# Side-chain replacements in a minibinder against the endodeoxyribonuclease RusA

The starting design is an 80-residue minibinder that lays its β-strands against a helix and the adjoining strands of its target, endodeoxyribonuclease RusA from Microgenomates group bacterium ADurb.Bin238. All structures and binding outcomes here are computed predictions, and none comes from an experiment.

Target sequence: MIKITGRPISKKRNYRRSGNGGLYLSVTWHRWADKALWELKKYKEKYTGPIKVEYTFQMKGKLNTDLDNLQAGINDLLQDAGIIDDDKNIISVTANKYSGFKDWVTLVEITPLSSPQ

Starting binder sequence: DDERYQATVQFFRDDDGEFRATINLIDEDGERFTLEGTVLSVRRARNKKGEPVYELVLRRATGPLFLSVLEHDNGTLIVQ

Computed backbone of the complex, before any changes:
Amino acid sequence: MIKITGRPISKKRNYRRSGNGGLYLSVTWHRWADKALWELKKYKEKYTGPIKVEYTFQMKGKLNTDLDNLQAGINDLLQDAGIIDDDKNIISVTANKYSGFKDWVTLVEITPLSSPQ
Amino acid sequence: DDERYQATVQFFRDDDGEFRATINLIDEDGERFTLEGTVLSVRRARNKKGEPVYELVLRRATGPLFLSVLEHDNGTLIVQ
Repeated sequence: MIKITGRPISKKRNYRRSGNGGLYLSVTWHRWADKALWELKKYKEKYTGPIKVEYTFQMKGKLNTDLDNLQAGINDLLQDAGIIDDDKNIISVTANKYSGFKDWVTLVEITPLSSPQ
Repeated sequence: DDERYQATVQFFRDDDGEFRATINLIDEDGERFTLEGTVLSVRRARNKKGEPVYELVLRRATGPLFLSVLEHDNGTLIVQ
């Protein structure tokens, strides 16, 4: 079971355009990603084949965020951490979100669907 | 994006000769954090309000970082 704190933030929705037209990722994204990647260092497993992923999003207070945005943020993070090779390997998904929590927490369960070869 | 940070910026050359920056930030609640990377560019520009700023672009392993740095008359730096 992987536990990640903080509101998941996807790269795709957090690119900004500079004055010269270049694209960059926001300070807010970099802050969250640095913290989340540090939290992920204790998880040693790496998944290279097809997987099932189960997400539980515990949202702070009355916040309500689209489920697909939350999943995208976690998938970007898992790839950056080297825990999964590519989100294309995710072939089965269960995702639930729940409001009313004190702090934002995401729980992730990854199950391989074939034996490592 | 809309959040503003008080900041300090330190430029330095690392042992490999790469030009780097360390950005120390304080959020609106007073919580401190640090970002760093390789300096790709520094240029004079204007923000959305037309105020003169320095635009910094840093290379980081997780993707490029852009900072718009406003300097107040008292030398305080604000990043957005």

Binder Tyr5, Phe33 and Leu65 gather around target Val27, while binder Leu35, Arg60 and Leu65 meet target His30. Salt bridges join binder Asp27 and Glu31 to target Arg31, and binder Arg60 to target Asp34. Beside the helix, binder Pro64 forms a backbone hydrogen bond with target Leu25.

## Pro64Val and Leu65Lys

Binder Pro64 rests on target Tyr24 and bonds through its backbone to Leu25 and His30, while binder Leu65 covers target Val27 and His30. With both replacements, the binder is predicted to bind far less tightly. No reliable pose emerges. Burying a lysine's charge is a plausible cause, though this mutant cannot separate the two changes.

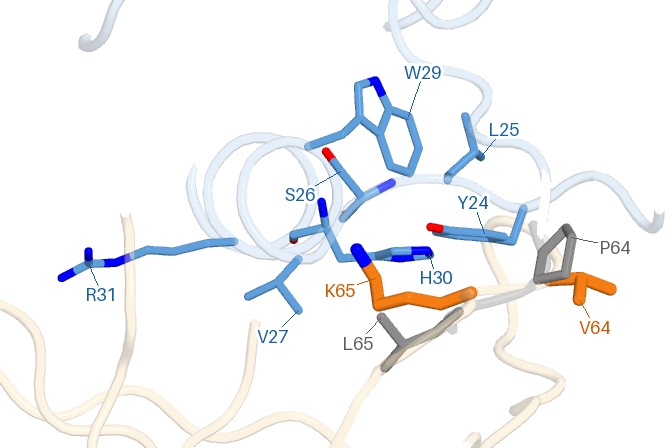
Pro64Val and Leu65Lys overlaid on the earlier pose, with old side chains gray, new ones orange and target residues, including Tyr24, Val27 and His30, blue. Dashes in these pictures mark polar contacts in a single prediction; the text goes by what most predictions agree on, which may be fewer bonds.

## Glu3Gln

Binder Glu3 sits in a loop without lasting target contact. This mutant's affinity is estimated to be close to that of the running best, still the starting design. Gln3 also stays clear of the target, and new contacts elsewhere, with target Gly19 and His30, bring no evident benefit.

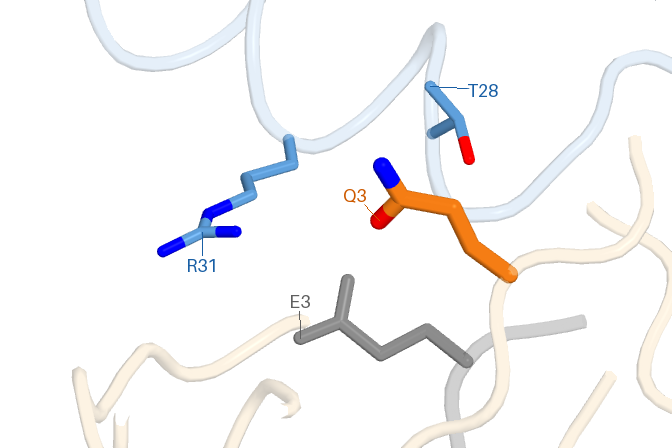
Glu3Gln, shown with target Thr28 and Arg31.

## Glu31Pro and Phe33Tyr

On the binder's third strand, Glu31 pairs with target Arg31, and Phe33 lies against target Val27 and Arg31. The predicted verdict on binding is much worse. The mutant cannot be placed with confidence. Proline lacks a backbone NH and may disrupt the strand, or the tyrosine hydroxyl may fit poorly.

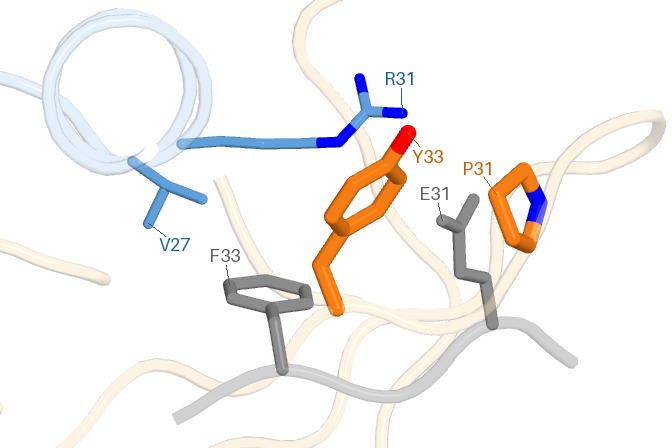
Glu31Pro and Phe33Tyr, shown with target Val27 and Arg31.

## Glu3Arg

This replacement reverses the charge of binder Glu3, which has no regular partner on the target. With Glu3Arg, the modelled binder appears to bind about as tightly. Arg3 only grazes target Thr28, which suggests the position is too peripheral for its charge to matter. The starting design stays.

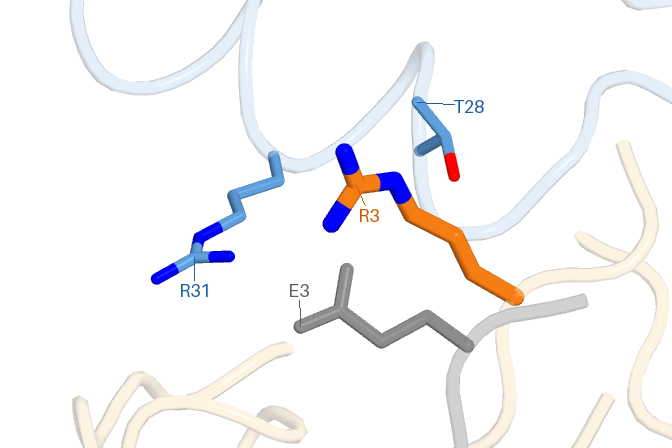
Glu3Arg, shown with target Thr28 and Arg31.

## Arg60Gln and Pro64Met

Binder Arg60 hydrogen-bonds to target His30 and pairs with Asp34, while binder Pro64 meets target Tyr24, Leu25 and His30. The mutant's estimated affinity is lower than that of the running best. Gln60 hydrogen-bonds to both of the arginine's partners but cannot form a salt bridge, and Met64 keeps only the backbone bond to His30. Either loss could be responsible.

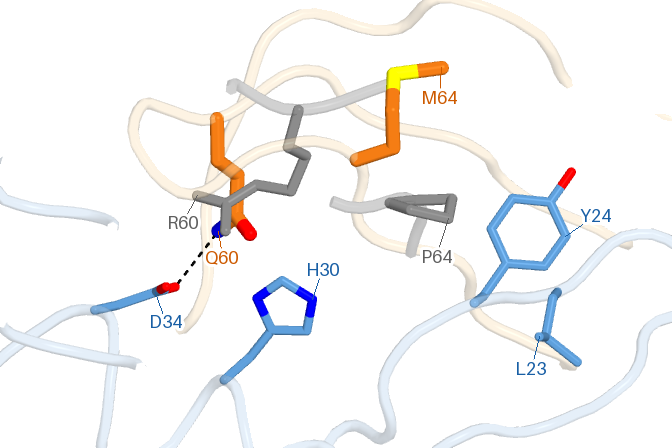
Arg60Gln and Pro64Met, shown with target Tyr24, His30 and Asp34.

## Thr62Ile and Pro64Asp

Binder Thr62 touches target Trp29 from a loop, close to where Pro64 meets target Tyr24, Leu25 and His30. The computed verdict is improved binding, and this mutant becomes the running best.

Ile62 reaches target Trp29, His30 and Leu37, a largely nonpolar patch that probably suits it better than threonine. Asp64 keeps the proline's contacts. Elsewhere, binder Glu55 bonds to the target's Gly19 backbone, Phe66 gains a backbone bond with target Leu25, and Leu67 meets target Val27. Neither replacement can take sole credit.

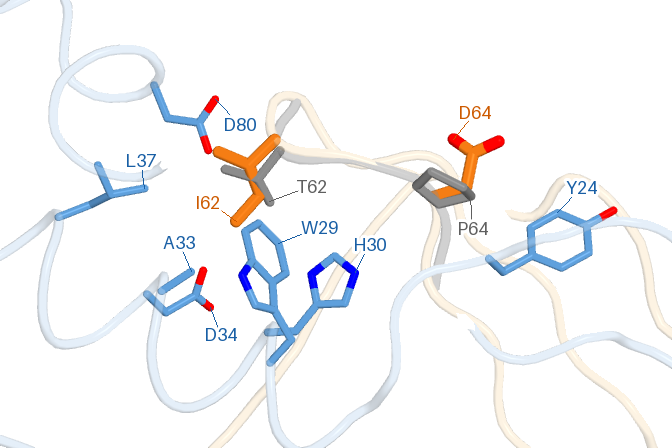
Thr62Ile and Pro64Asp, shown with target Tyr24, Trp29, His30 and Leu37.

## Glu55Ala and Leu65Asp

Binder Glu55 now bonds to the backbone of target Gly19, and binder Leu65 still covers target Val27 and His30. With these replacements, the binder is expected to bind far less tightly. There is no dependable pose to inspect, but a carboxylate beside Val27 is probably costly, and alanine cannot make the glutamate's hydrogen bond.

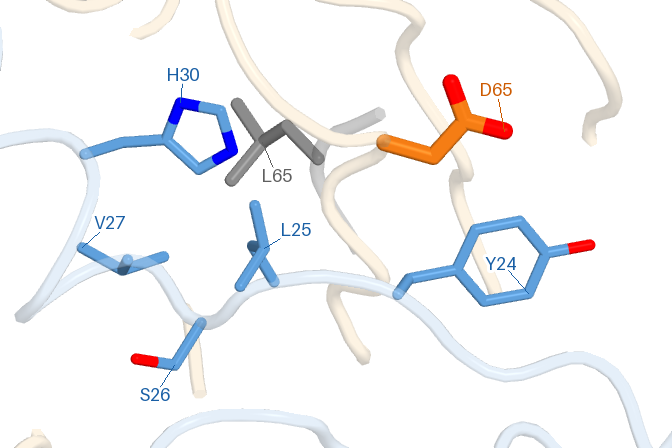
Leu65Asp overlaid on the earlier pose, with target Tyr24, Val27 and His30.

## Asp27Gln and Glu55Leu

Binder Asp27 forms a salt bridge with target Arg31, and binder Glu55 holds the target loop at Gly19. Affinity is estimated to fall below that of the running best. Gln27 still hydrogen-bonds to Arg31 but gives up the charge pairing, Leu55 loses hold of the target, and binder Leu35 leaves target Val27. Any of these losses may contribute.

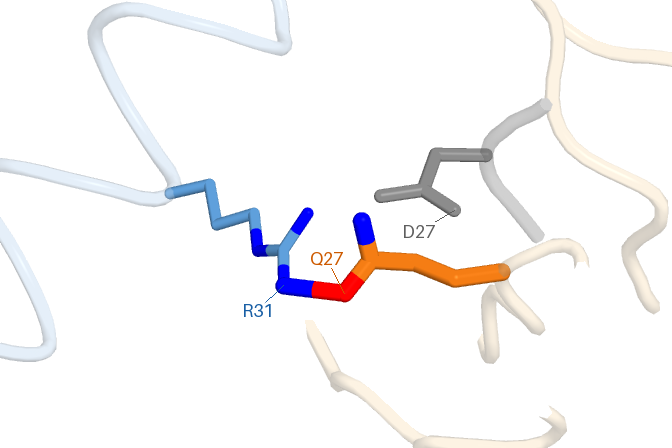
Asp27Gln, shown with target Arg31.

## Phe66Leu

Binder Phe66 lies across target Arg16, Ser18 and Tyr24, with its backbone bonded to Leu25. Predicted binding improves, and Phe66Leu joins the running best. Leu66 keeps all those contacts, so the aromatic ring seems dispensable. Binder Asp2 also gains a salt bridge with target Arg16, perhaps because the smaller leucine leaves the arginine room to shift.

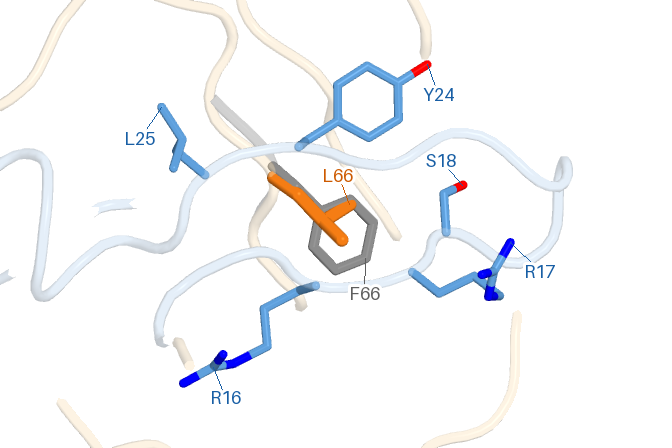
Phe66Leu, shown with target Arg16, Ser18, Tyr24 and Leu25.

## Leu35Ile and Val57Thr

Binder Leu35 sits against target Val27 and His30, and binder Val57 against target Tyr24. With this pair, the binder is predicted to bind less tightly. Ile35 only skims the helix, while Thr57 still meets Tyr24. Branching nearer the backbone may spoil the fit at 35, although added polarity at 57 could also cost something.

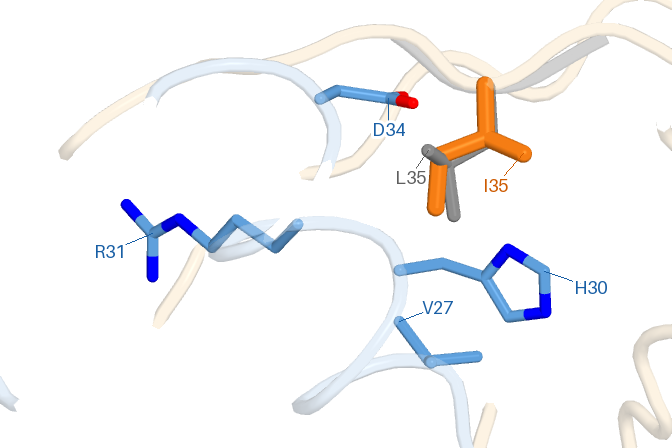
Leu35Ile, shown with target Val27, His30, Arg31 and Asp34.

## Ile62Tyr and Gln80Met

Binder Ile62 contacts target Trp29, His30 and Leu37, while the binder's last residue, Gln80, brushes target Val27. Estimated affinity is close to that of the running best, so neither replacement is kept. Tyr62 retains Leu37, reaches target Asp80 and bonds through its backbone to target Lys11. Met80 remains marginal, and binder Tyr5 loses its bond to target Thr28. Gains and losses may cancel.

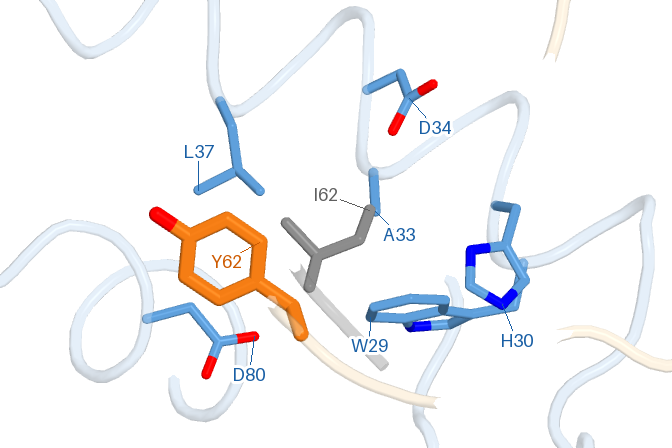
Ile62Tyr, shown with target Trp29, His30, Leu37 and Asp80.

## Leu65Lys

Here binder Leu65, which covers target Val27 and His30, is replaced alone. The computed verdict is much weaker binding, and no trustworthy pose is found. The lysine is thus damaging even without Pro64Val. Together with the mutant containing Leu65Asp, this suggests a nonpolar site that tolerates neither charge.

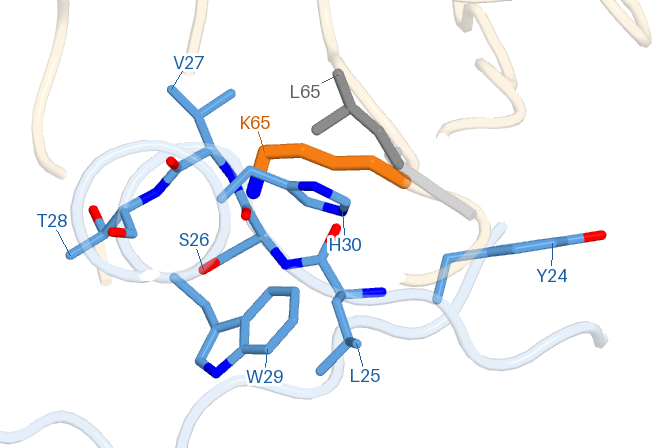
Leu65Lys overlaid on the earlier pose, with target Leu25, Val27 and His30.

## Ser41Asp and Leu67Met

Binder Ser41 has no persistent target contact, and binder Leu67 only just reaches target Val27. With both replacements, the modelled binder appears to bind more tightly, and both are carried forward. Asp41 hydrogen-bonds to target Asn20, while the longer, flexible Met67 settles against Val27. The gain could come from either or both.

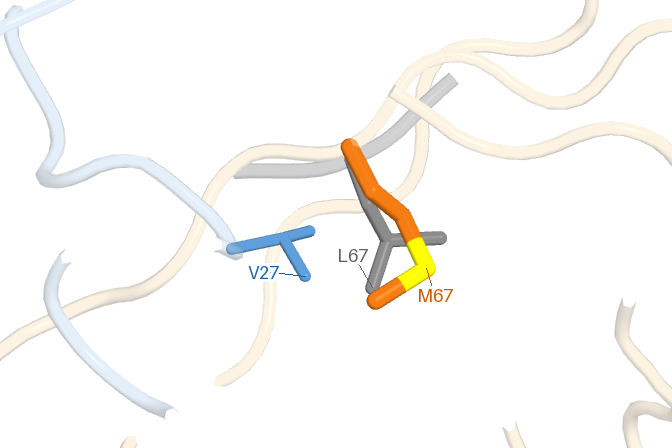
Leu67Met, shown with target Val27.

## Glu55Lys and Arg60His

In the running best, binder Glu55 bonds to target Ser18 and Gly19, and binder Arg60 engages target His30 and Asp34. The mutant's affinity is estimated to be far lower. Its placement is too uncertain to assign contacts. Lysine cannot accept hydrogen bonds as glutamate does, and the shorter, mostly neutral histidine probably forfeits the salt bridge.

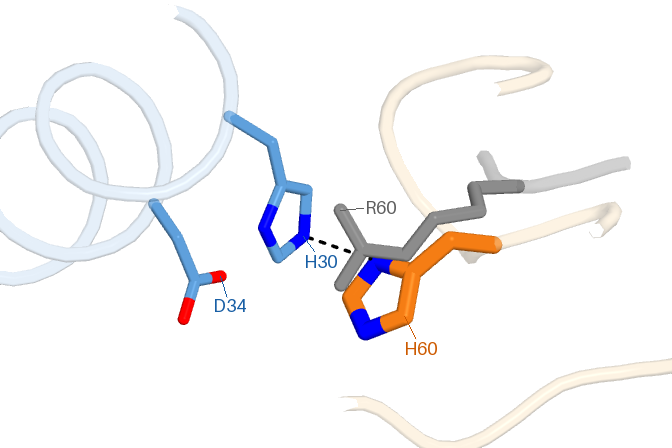
Arg60His, shown with target His30 and Asp34.

## Glu31Leu

Binder Glu31 makes a salt bridge with target Arg31. Predicted binding holds steady, and the running best is unchanged. Leu31 makes only glancing contact with the arginine, so this bridge looks expendable, possibly because binder Asp27 also pairs with Arg31.

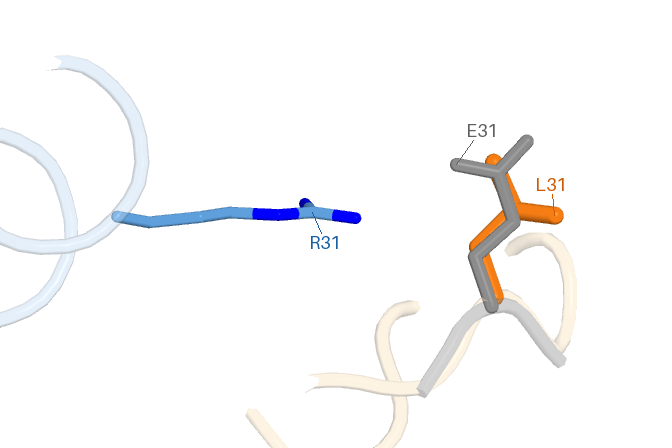
Glu31Leu, shown with target Arg31.

## Leu35Val and Glu55Met

Binder Leu35 contacts target Val27 and His30, while binder Glu55 bonds to target Ser18 and Gly19. With these replacements, the binder is expected to bind far less tightly. Val35 scarcely reaches the helix and Met55 finds no stable partner. Binder Asp41 and Arg43 also lose target Asn20 and Gly19, so the likely problem is loosening at both helix and loop.

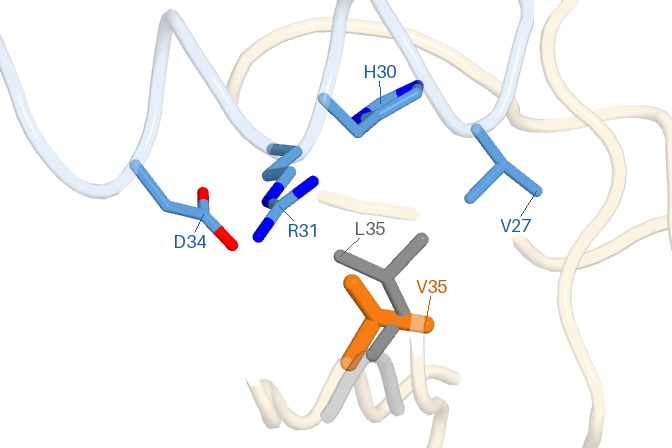
Leu35Val, shown with target Val27, His30 and Asp34.

## Asp2Phe and Glu55Gln

Binder Asp2 pairs with target Arg16, and binder Glu55 bonds to target Ser18 and Gly19. Estimated affinity is lower than that of the running best. Phe2 leans on Arg16 without a salt bridge. Gln55 keeps the Gly19 bond but loses the one to Ser18, and binder Asp41 loses its bond to target Asn20. Removing either negative charge could explain the decline.

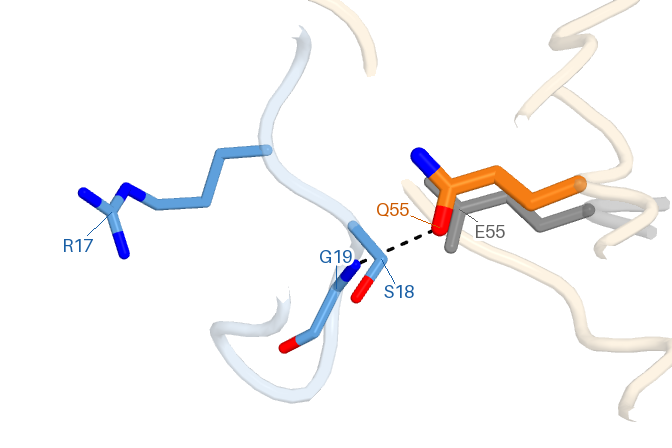
Glu55Gln, shown with target Arg17, Ser18 and Gly19.

## Ile62Thr and Met67Leu

Both replacements restore starting residues. Binder Ile62 currently spans target Trp29, His30, Ala33 and Leu37, and binder Met67 rests on target Val27. The predicted verdict is weaker binding. Thr62 keeps Trp29 and hydrogen-bonds to His30 but misses Ala33 and Leu37, while Leu67 still meets Val27. Some contacts with target Arg16, Ser18 and Asn20 also disappear. Reduced nonpolar coverage is a plausible cause, though neither replacement is isolated.

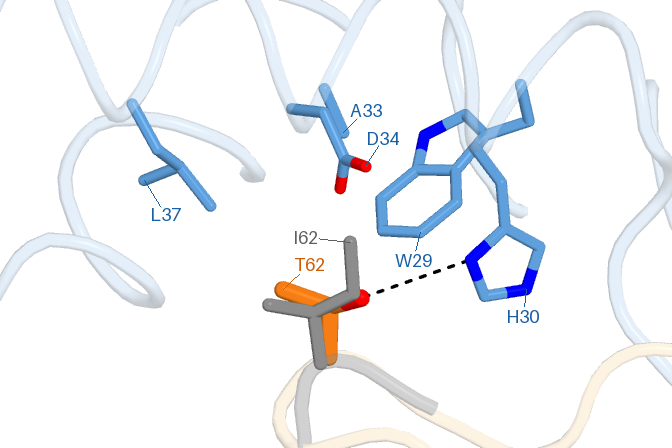
Ile62Thr, shown with target Trp29, His30, Ala33 and Leu37.

## What this target wants from a binder

The overall best design carries Ser41Asp, Thr62Ile, Pro64Asp, Phe66Leu and Leu67Met. It is predicted to bind far better than the starting design, with a confidently modelled interface.

Final binder sequence: DDERYQATVQFFRDDDGEFRATINLIDEDGERFTLEGTVLDVRRARNKKGEPVYELVLRRAIGDLLMSVLEHDNGTLIVQ

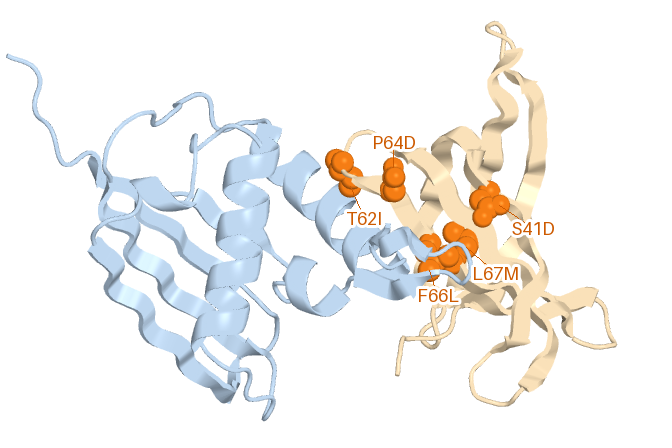
The whole final complex, with the target pale blue, the binder pale orange and side chains that differ from the start as orange spheres.

The predictions favor nonpolar cover over target Val27 and His30, supplied by binder Tyr5, Phe33, Leu35, Leu65 and Met67. The evidence is clearest for Leu65. They also favor a sizeable hydrophobic residue at binder position 62 that reaches target Leu37, with isoleucine and tyrosine faring similarly. Binder positions 64 and 66 make backbone bonds to target Leu25, and leucine is preferred to phenylalanine at 66.

Around that core, the favored design has matched polar partners: binder Glu55 with target Ser18 and Gly19, Asp41 with target Asn20, Asp2 with target Arg16, Asp27 with target Arg31, and Arg60 with target His30 and Asp34. Every mutant that replaces binder Leu35, Glu55 or Arg60 fares worse, although each carries a second change.

The predictions argue against charge at binder position 65 and, more tentatively, against β-branched residues at 35, proline at 31, and loss of the charges at 55 and 60. The replacements at binder position 3, and leucine at 31, make little predicted difference.